# Fitting a Helical Minibinder to a MarR Family Regulator

A protein surface that mixes polar and greasy groups poses an awkward chemical problem. A binder has to cover the hydrocarbon while offering a partner to each polar group it takes away from water. Our target, a bacterial DNA-binding transcriptional regulator of the MarR family, has such a site, mostly helical, and our design is an 88-residue minibinder. The structures and binding effects described here are a model's predictions, presumably sensible, but none has been measured.

Target sequence: MKTSNTPVATRRVIELGSYWPYQLTVLADRISRHTAGIVKQYGQLNLSQWRVMAAIAEQPGRTAAEVVTITPMDKGIVSRATKALLVAGLVRREASTGDGRVSHLFLTGPGETLYQALMPRVEAVSREIHAALSPDEQRRFGALLGRLVSTMSDPSGS

Starting binder: GKLEAIFQEREDLLEKVRKWMAVQMAKNAFLPEKIEKAAREGNKKQLKYWRKRHKKFSKRFSRVNNGYLREYDDIERRIEEEKRREAQ

The predicted pose of the binder on its target:
């Protein structure tokens, strides 16, 4: 039997502690768990409901399809969260002119009140995380992150 | 007809939920404020008391809210069944 002379150094692995795509996943999970705690404690919402509400608050009149496009949630998750918000009276629909199958989503008065109560607390989560970075690092990180997200979110396929 | 009656059940449910939610939103503002005040003052007895109250509120809120969602789903199912029956 012939012996192998393969050096140990030829085995390649991803070093997870320094592999930024993995580290980004860890950071996103931690941010999500902190945010989920805030919106549950102060608004009795789950994270998906908060994300839908925030997407509508950012641009009133978004359709469910547009919400799916800008959030990290699939269509089924968005559909269930939107239903819960509609039933709770925090979101309302307006049918699109000429196509009753397309609805535009808006916060109700109570929905807006809840959003304004939650938003500063949610923002504080990101501020605490950013405090580990200098102001210059925060700006550069934000710019780089935005560029990478745009690359992944725009039609990169057919 | 029968379909219109089911539509009315849906509207009645949504009105009931809206009224219930208005009460819940006042509690959502009130209870966390008490917790934050107790924490700022270092009052451990009050902090424990208000945290317990908030936990009970959250548990009841979740139970009642899930019940309303189940009622809504039942009504939507019955609407679809009646639509199919009327379409035959």

At the outset, the binder's first helix runs from Leu14 and Val17, beside the target's Val87, to Glu36, beside the target's Tyr42 and Arg121. Its second helix reaches from the target's Gln41 and Gln44 to Ala84, Val87 and Lys83. Each round makes one replacement in the reference, meaning the best design so far.

## Round 1: Glu36Leu

Can leucine stand in for a glutamate on the binder's first helix?

Prediction: The modelled interaction gets much weaker. Glu36 hydrogen bonds to the target's Tyr42 and forms a salt bridge with Arg121. Leucine can do neither, which may be why the variant has no reliable placement on the target.

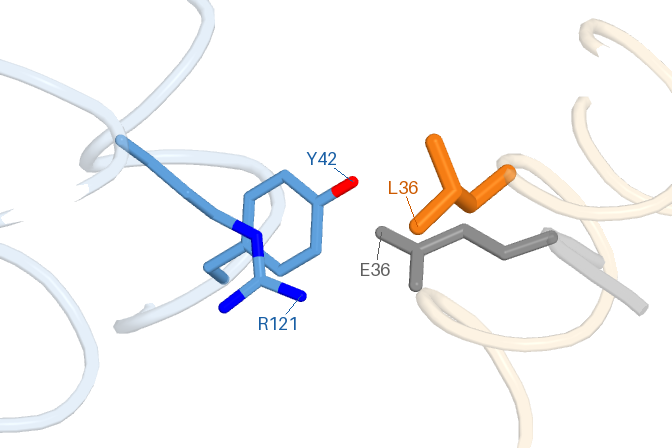
Glu36Leu beside Tyr42 and Arg121, with the old side chain in gray, the new one in orange and target residues in blue. Dashes in these pictures mark polar contacts in a single prediction; the text goes by what most predictions agree on, which may be fewer bonds.

## Round 2: Glu36Gln

What if position 36 keeps its shape but loses its charge?

Prediction: The variant is predicted to bind far worse. Gln36 hydrogen bonds to the target's Arg121, but the salt bridge and the Tyr42 bond are gone, and the binder's Val17 slides from Val87 to Ala88. In this design, a neutral amide seems a poor substitute for the carboxylate.

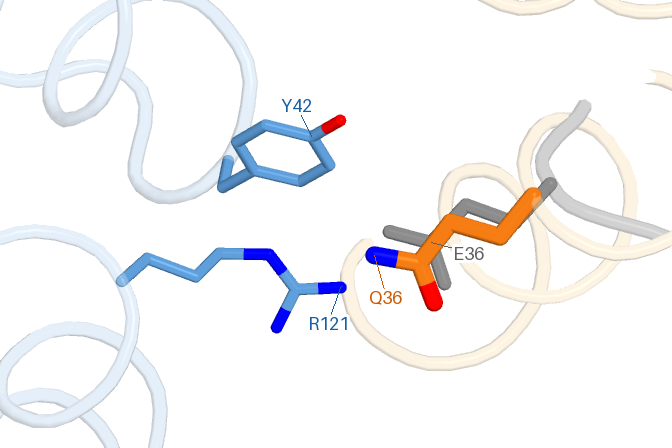
Glu36Gln with the target's Tyr42 and Arg121.

## Round 3: Glu36Gly

How does the binder fare with no side chain at this position?

Prediction: Glycine is predicted to be very harmful. Nothing is left to reach the target's Tyr42 or Arg121, and the binding arrangement becomes uncertain. Glycine's flexibility may also loosen the helix.

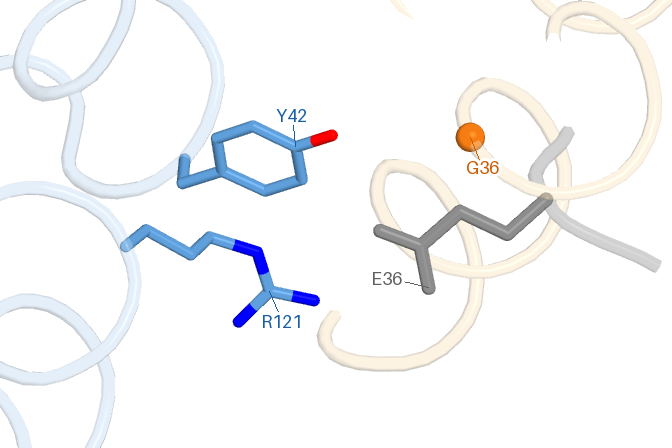
Glu36Gly with the target's Tyr42 and Arg121.

## Round 4: Val17Trp

Does a large aromatic group suit binder position 17?

Prediction: Modelled binding weakens sharply. Val17 rests against the target's Val87, whereas the tryptophan variant finds no convincing way to dock. The indole is plausibly too bulky for the space, although no dependable structure confirms a clash.

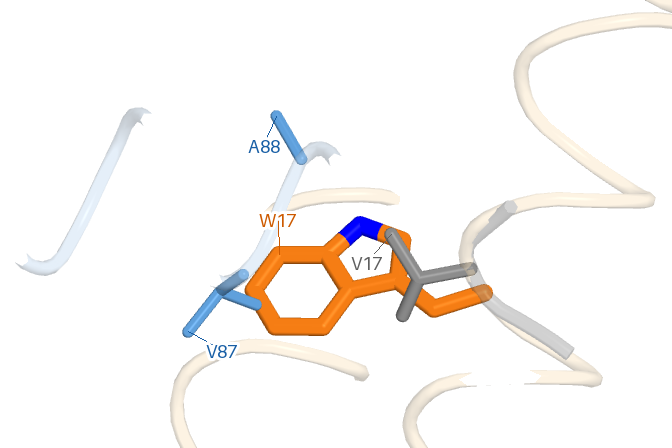
Val17Trp, laid onto the earlier design's pose, with the target's Val87 and Ala88.

## Round 5: Leu69Gly

What happens when the second helix gives up a leucine?

Prediction: The replacement is predicted to be harmless, with no real gain. Leu69 covers the target's Ala84 and Val87, while glycine only grazes Val87. The binder repositions, with Leu14 leaving Val87 and Phe57 leaving Gln44. The contacts do not explain why these losses cost so little, and the reference keeps Leu69.

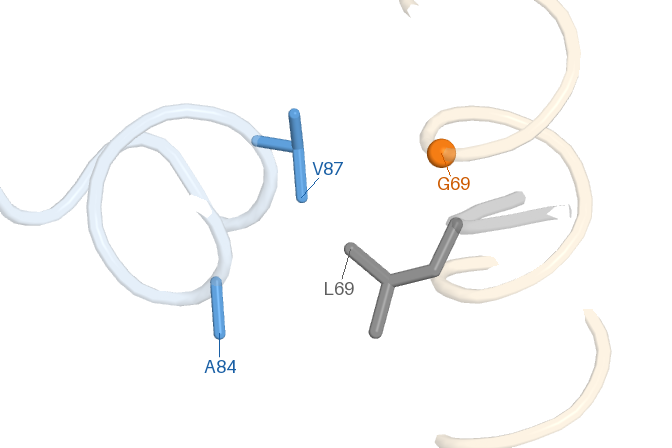
Leu69Gly with the target's Ala84 and Val87.

## Round 6: Met21Ala

Can alanine do the work of the binder's Met21?

Prediction: This design is predicted to bind much worse. Methionine lies against the target's Ala88, but alanine merely brushes Ala88, Gly89 and Pro110. The binder's His54, Phe61 and Leu69 lose packing against Gln41, Gln44 and Ala84, respectively. Its Arg10 also approaches the target's similarly charged Arg93, while Val17 gains Ala88 and Arg18 gains Thr108. Methionine's length may help seat both helices.

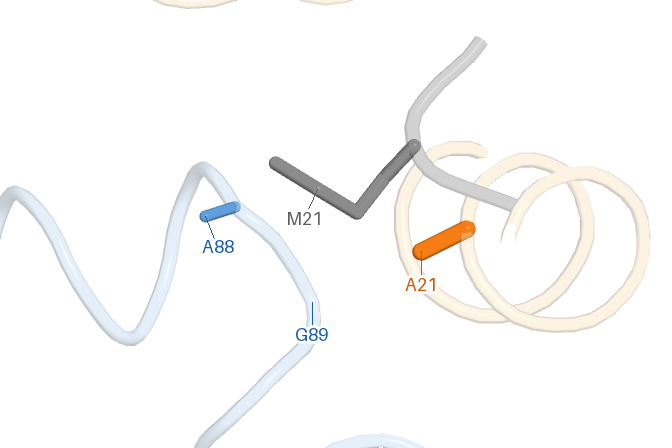
Met21Ala with the target's Ala88 and Gly89.

## Round 7: Glu36Ile

Does a branched hydrocarbon suit position 36?

Prediction: The modelled interaction becomes far weaker. Isoleucine cannot reproduce the glutamate's bonds to the target's Tyr42 and Arg121, and no trustworthy complex emerges. The current reference appears to rely on that polar attachment.

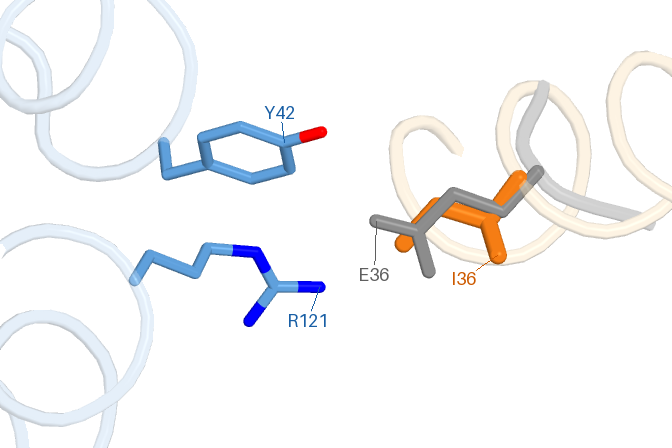
Glu36Ile, laid onto the earlier design's pose, with the target's Tyr42 and Arg121.

## Round 8: Glu36Ala

What about alanine, which is small and favors helices?

Prediction: It is predicted to do considerable harm. Ala36 has no lasting contact with the target, so the links to Tyr42 and Arg121 disappear, although the binder's Leu69 picks up Lys83. Since alanine suits a helix, the lost bonds are a likelier cause than a disturbed backbone.

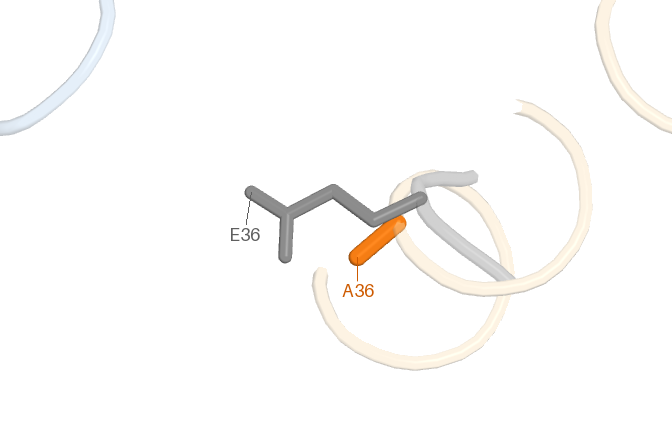
Glu36Ala, with the old binder laid onto the new pose and no target residue close enough to draw.

## Round 9: Asp73Glu

How does a longer acid on the second helix pair with the target's Lys83?

Prediction: The binder is predicted to bind worse. Glu73 preserves the aspartate's salt bridge and adds packing against the lysine, but the binder's Leu69 gains Lys83 while losing Val87. The extra methylene may nudge this end of the helix away from the hydrophobic patch.

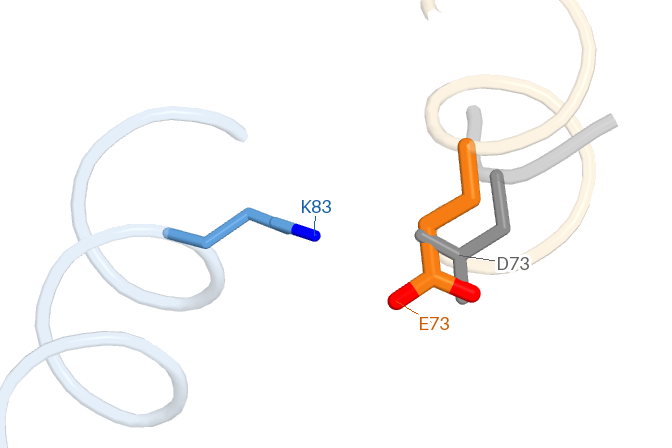
Asp73Glu with the target's Lys83.

## Round 10: Glu36Tyr

Can an aromatic ring bearing a hydroxyl replace Glu36?

Prediction: Expected binding falls steeply. Tyrosine can form hydrogen bonds, but it is bulkier and lacks the charge that pairs with the target's Arg121. With the glutamate's links to Arg121 and Tyr42 removed, the binder's position is again unresolved. The starting design remains the reference.

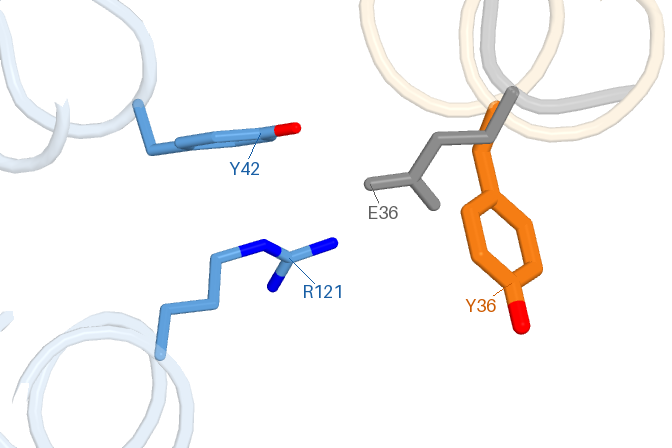
Glu36Tyr, laid onto the earlier design's pose, with the target's Tyr42 and Arg121.

## Round 11: Phe57Leu

What does swapping a ring for leucine do on the second helix?

Prediction: The modelled interaction gets stronger. Phe57 leans on the target's Gln44, whereas Leu57 makes no persistent contact and the binder settles differently. Its Leu14 gains Leu86 and Val17 gains Ala88, though Arg10 nears the positive Arg93. Meanwhile, Met21 leaves Ala88, Pro32 leaves Tyr42, and His54 loses its bond to the Gln41 backbone.

Removing the ring may permit a better overall fit, but this mixed exchange offers no clear explanation. Leu57 joins the reference.

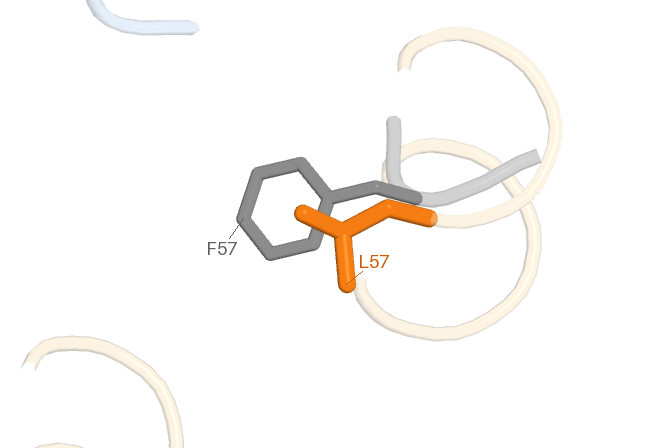
Phe57Leu, with the old binder laid onto the new pose and no target residue near enough to draw.

## Round 12: Gln46Glu

Does a negative charge at binder position 46 matter?

Prediction: Modelled binding is essentially unchanged. Neither glutamine nor glutamate consistently reaches the target from this spot on the second helix, so the charge presumably has no partner there. Gln46 stays.

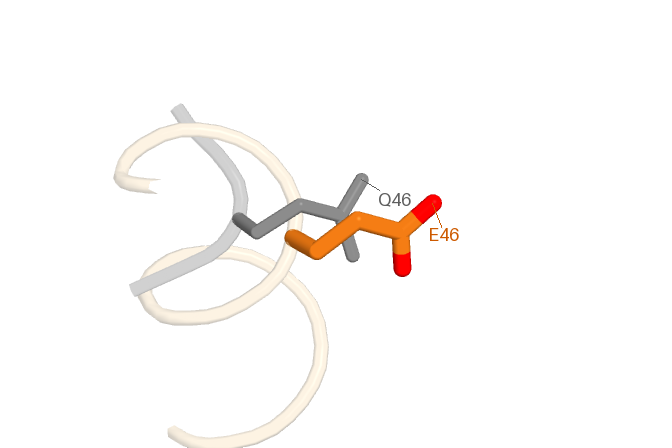
Gln46Glu, with no target residue close enough to draw.

## Round 13: Leu14Lys

Can lysine take the place of Leu14 on the first helix?

Prediction: The variant is predicted to bind far worse. Leu14 now nestles against the target's Leu86 and Val87, and with lysine the complex cannot be placed with confidence. A charged group probably suits this greasy surface poorly, and the target's nearby Arg93 could add repulsion.

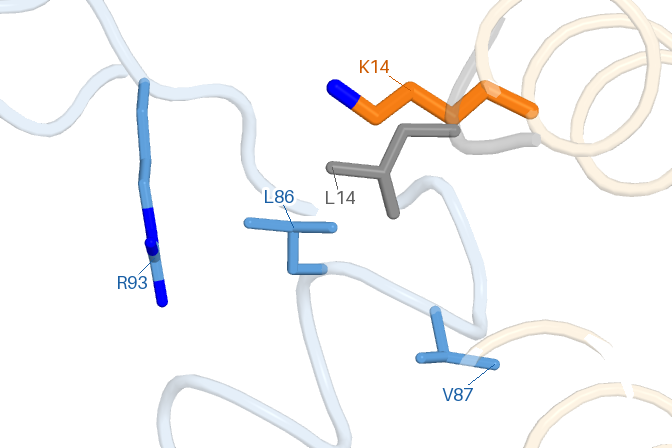
Leu14Lys with the target's Leu86, Val87 and Arg93.

## Round 14: Asn65Phe

What comes of trading a polar amide for a phenyl ring on the second helix?

Prediction: The replacement is predicted to be helpful. Asn65 hydrogen bonds to the backbone of the target's Val87, while Phe65 spreads across Ala84, Val87 and Ala88. Short alanine side chains leave room for a ring, and burying this hydrocarbon likely outweighs the lost bond.

Elsewhere, the binder's Asn28 gains a hydrogen bond to Gln44, Glu36 gains one to Tyr42, and Pro32 returns to Tyr42. Its Arg10 moves away from Arg93, while Val17 releases Ala88 and Arg18 releases Arg92. Phe65 is carried forward with Leu57.

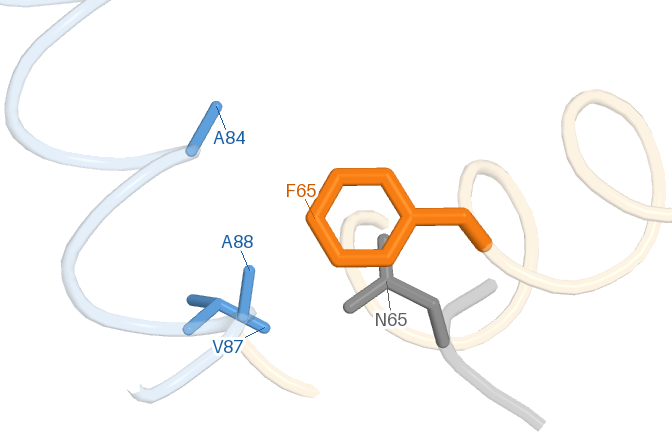
Asn65Phe with the target's Ala84, Val87 and Ala88.

## Round 15: Pro32Asn

How does asparagine compare with proline in the first helix?

Prediction: The design is predicted to bind better. Pro32 simply sits against the target's Tyr42. Asn32 keeps that contact and hydrogen bonds to both the backbone and side chain of Gln41. The binder's Asn28 and His54 also gain bonds to Gln41, and Met25 meets Gln44, though Glu36 loses its packing against Tyr42.

The amide appears to extend a polar network, and removing proline may also relax the helix. The reference now includes Asn32.

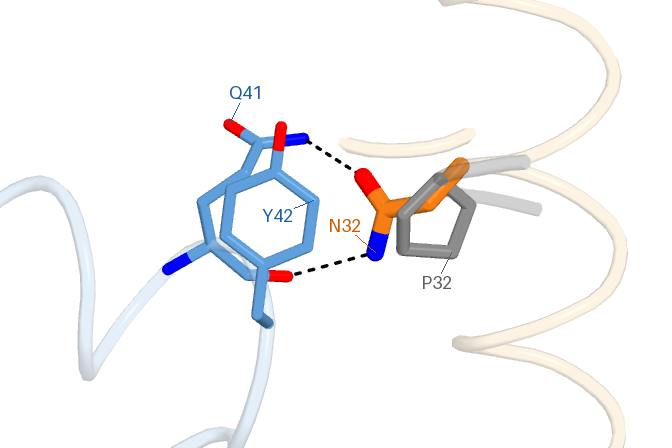
Pro32Asn with the target's Gln41 and Tyr42.

## Round 16: Val17Ile

Is there room for one more carbon at position 17?

Prediction: Isoleucine is predicted to be harmless but no better. It touches the target's Val87 just as valine does, while the binder's Leu69 loses Ala84. Modest growth seems tolerable here, unlike the earlier jump to tryptophan. Val17 is retained.

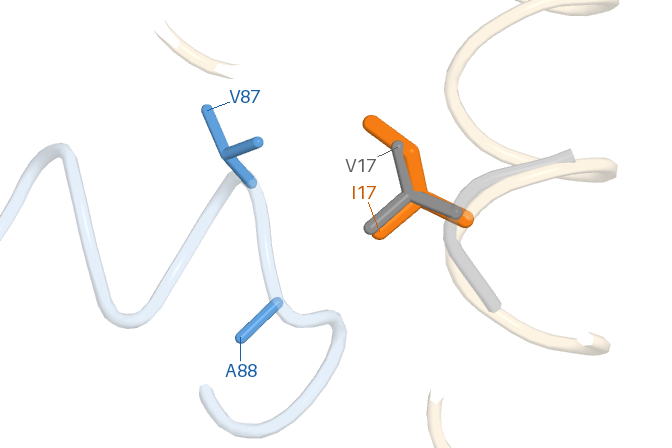
Val17Ile with the target's Val87 and Ala88.

## Round 17: Glu36Ile

What does isoleucine at position 36 do in a binder carrying Leu57, Phe65 and Asn32?

Prediction: The modelled interaction stays about as strong. The hydrogen bond to the target's Tyr42 and the salt bridge to Arg121 are lost, leaving only a glancing touch on Arg121. Yet the same replacement was very damaging in round 7. The intervening changes plausibly hold the binder well enough to spare these bonds, though this comparison cannot say which is responsible. Glu36 stays in the reference.

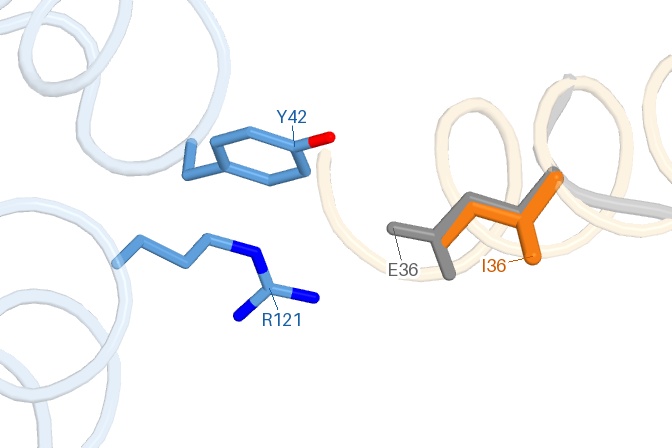
Glu36Ile with the target's Tyr42 and Arg121.

## The resulting design

The best design combines Phe57Leu, Asn65Phe and Pro32Asn. It is predicted to bind far better than the starting binder, and its interface is modelled with confidence.

Final binder: GKLEAIFQEREDLLEKVRKWMAVQMAKNAFLNEKIEKAAREGNKKQLKYWRKRHKKLSKRFSRVFNGYLREYDDIERRIEEEKRREAQ

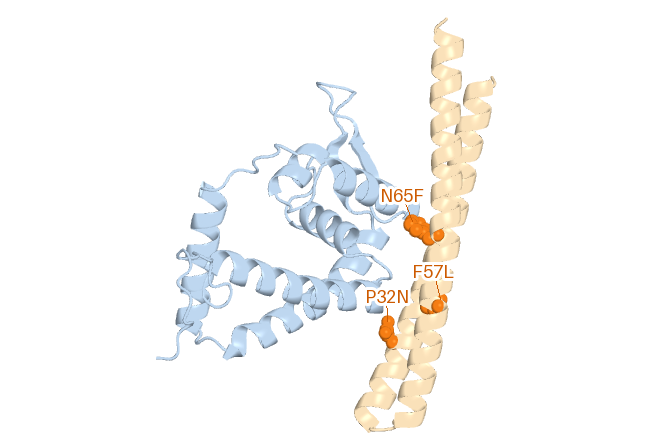
The final complex, with the target in pale blue, the binder in pale orange and side chains that differ from the start as orange spheres.

## What this target wants from a binder

Over the target's Ala84, Val87 and Ala88, the predictions favor well-fitted hydrophobic side chains: phenylalanine at binder position 65, leucine at 14, valine or isoleucine at 17, and methionine at 21. Leu69 and Tyr72 also cover this area, although Leu69 was dispensable in the starting design. At the edge, aspartate at 73 is preferred to glutamate opposite Lys83.

Along the target's stretch from Lys40 to Gln44, the predictions favor hydrogen-bonding groups, notably asparagine at 32. The binder's Asn28, His54, Ser58 and Ser62 share that network, with Met25 and Phe61 against Gln44, though none of these was varied. Nearby, leucine is preferred to phenylalanine at 57, even without a direct contact.

Glutamate is the safest predicted choice at 36, facing Tyr42 and Arg121. Every alternative tried there is very costly in the starting design, while the improved binder tolerates isoleucine, so a contact's value can depend on the rest of the interface. The predictions also argue against a positive charge at 14, a bulky ring at 17, and trimming position 21 to alanine.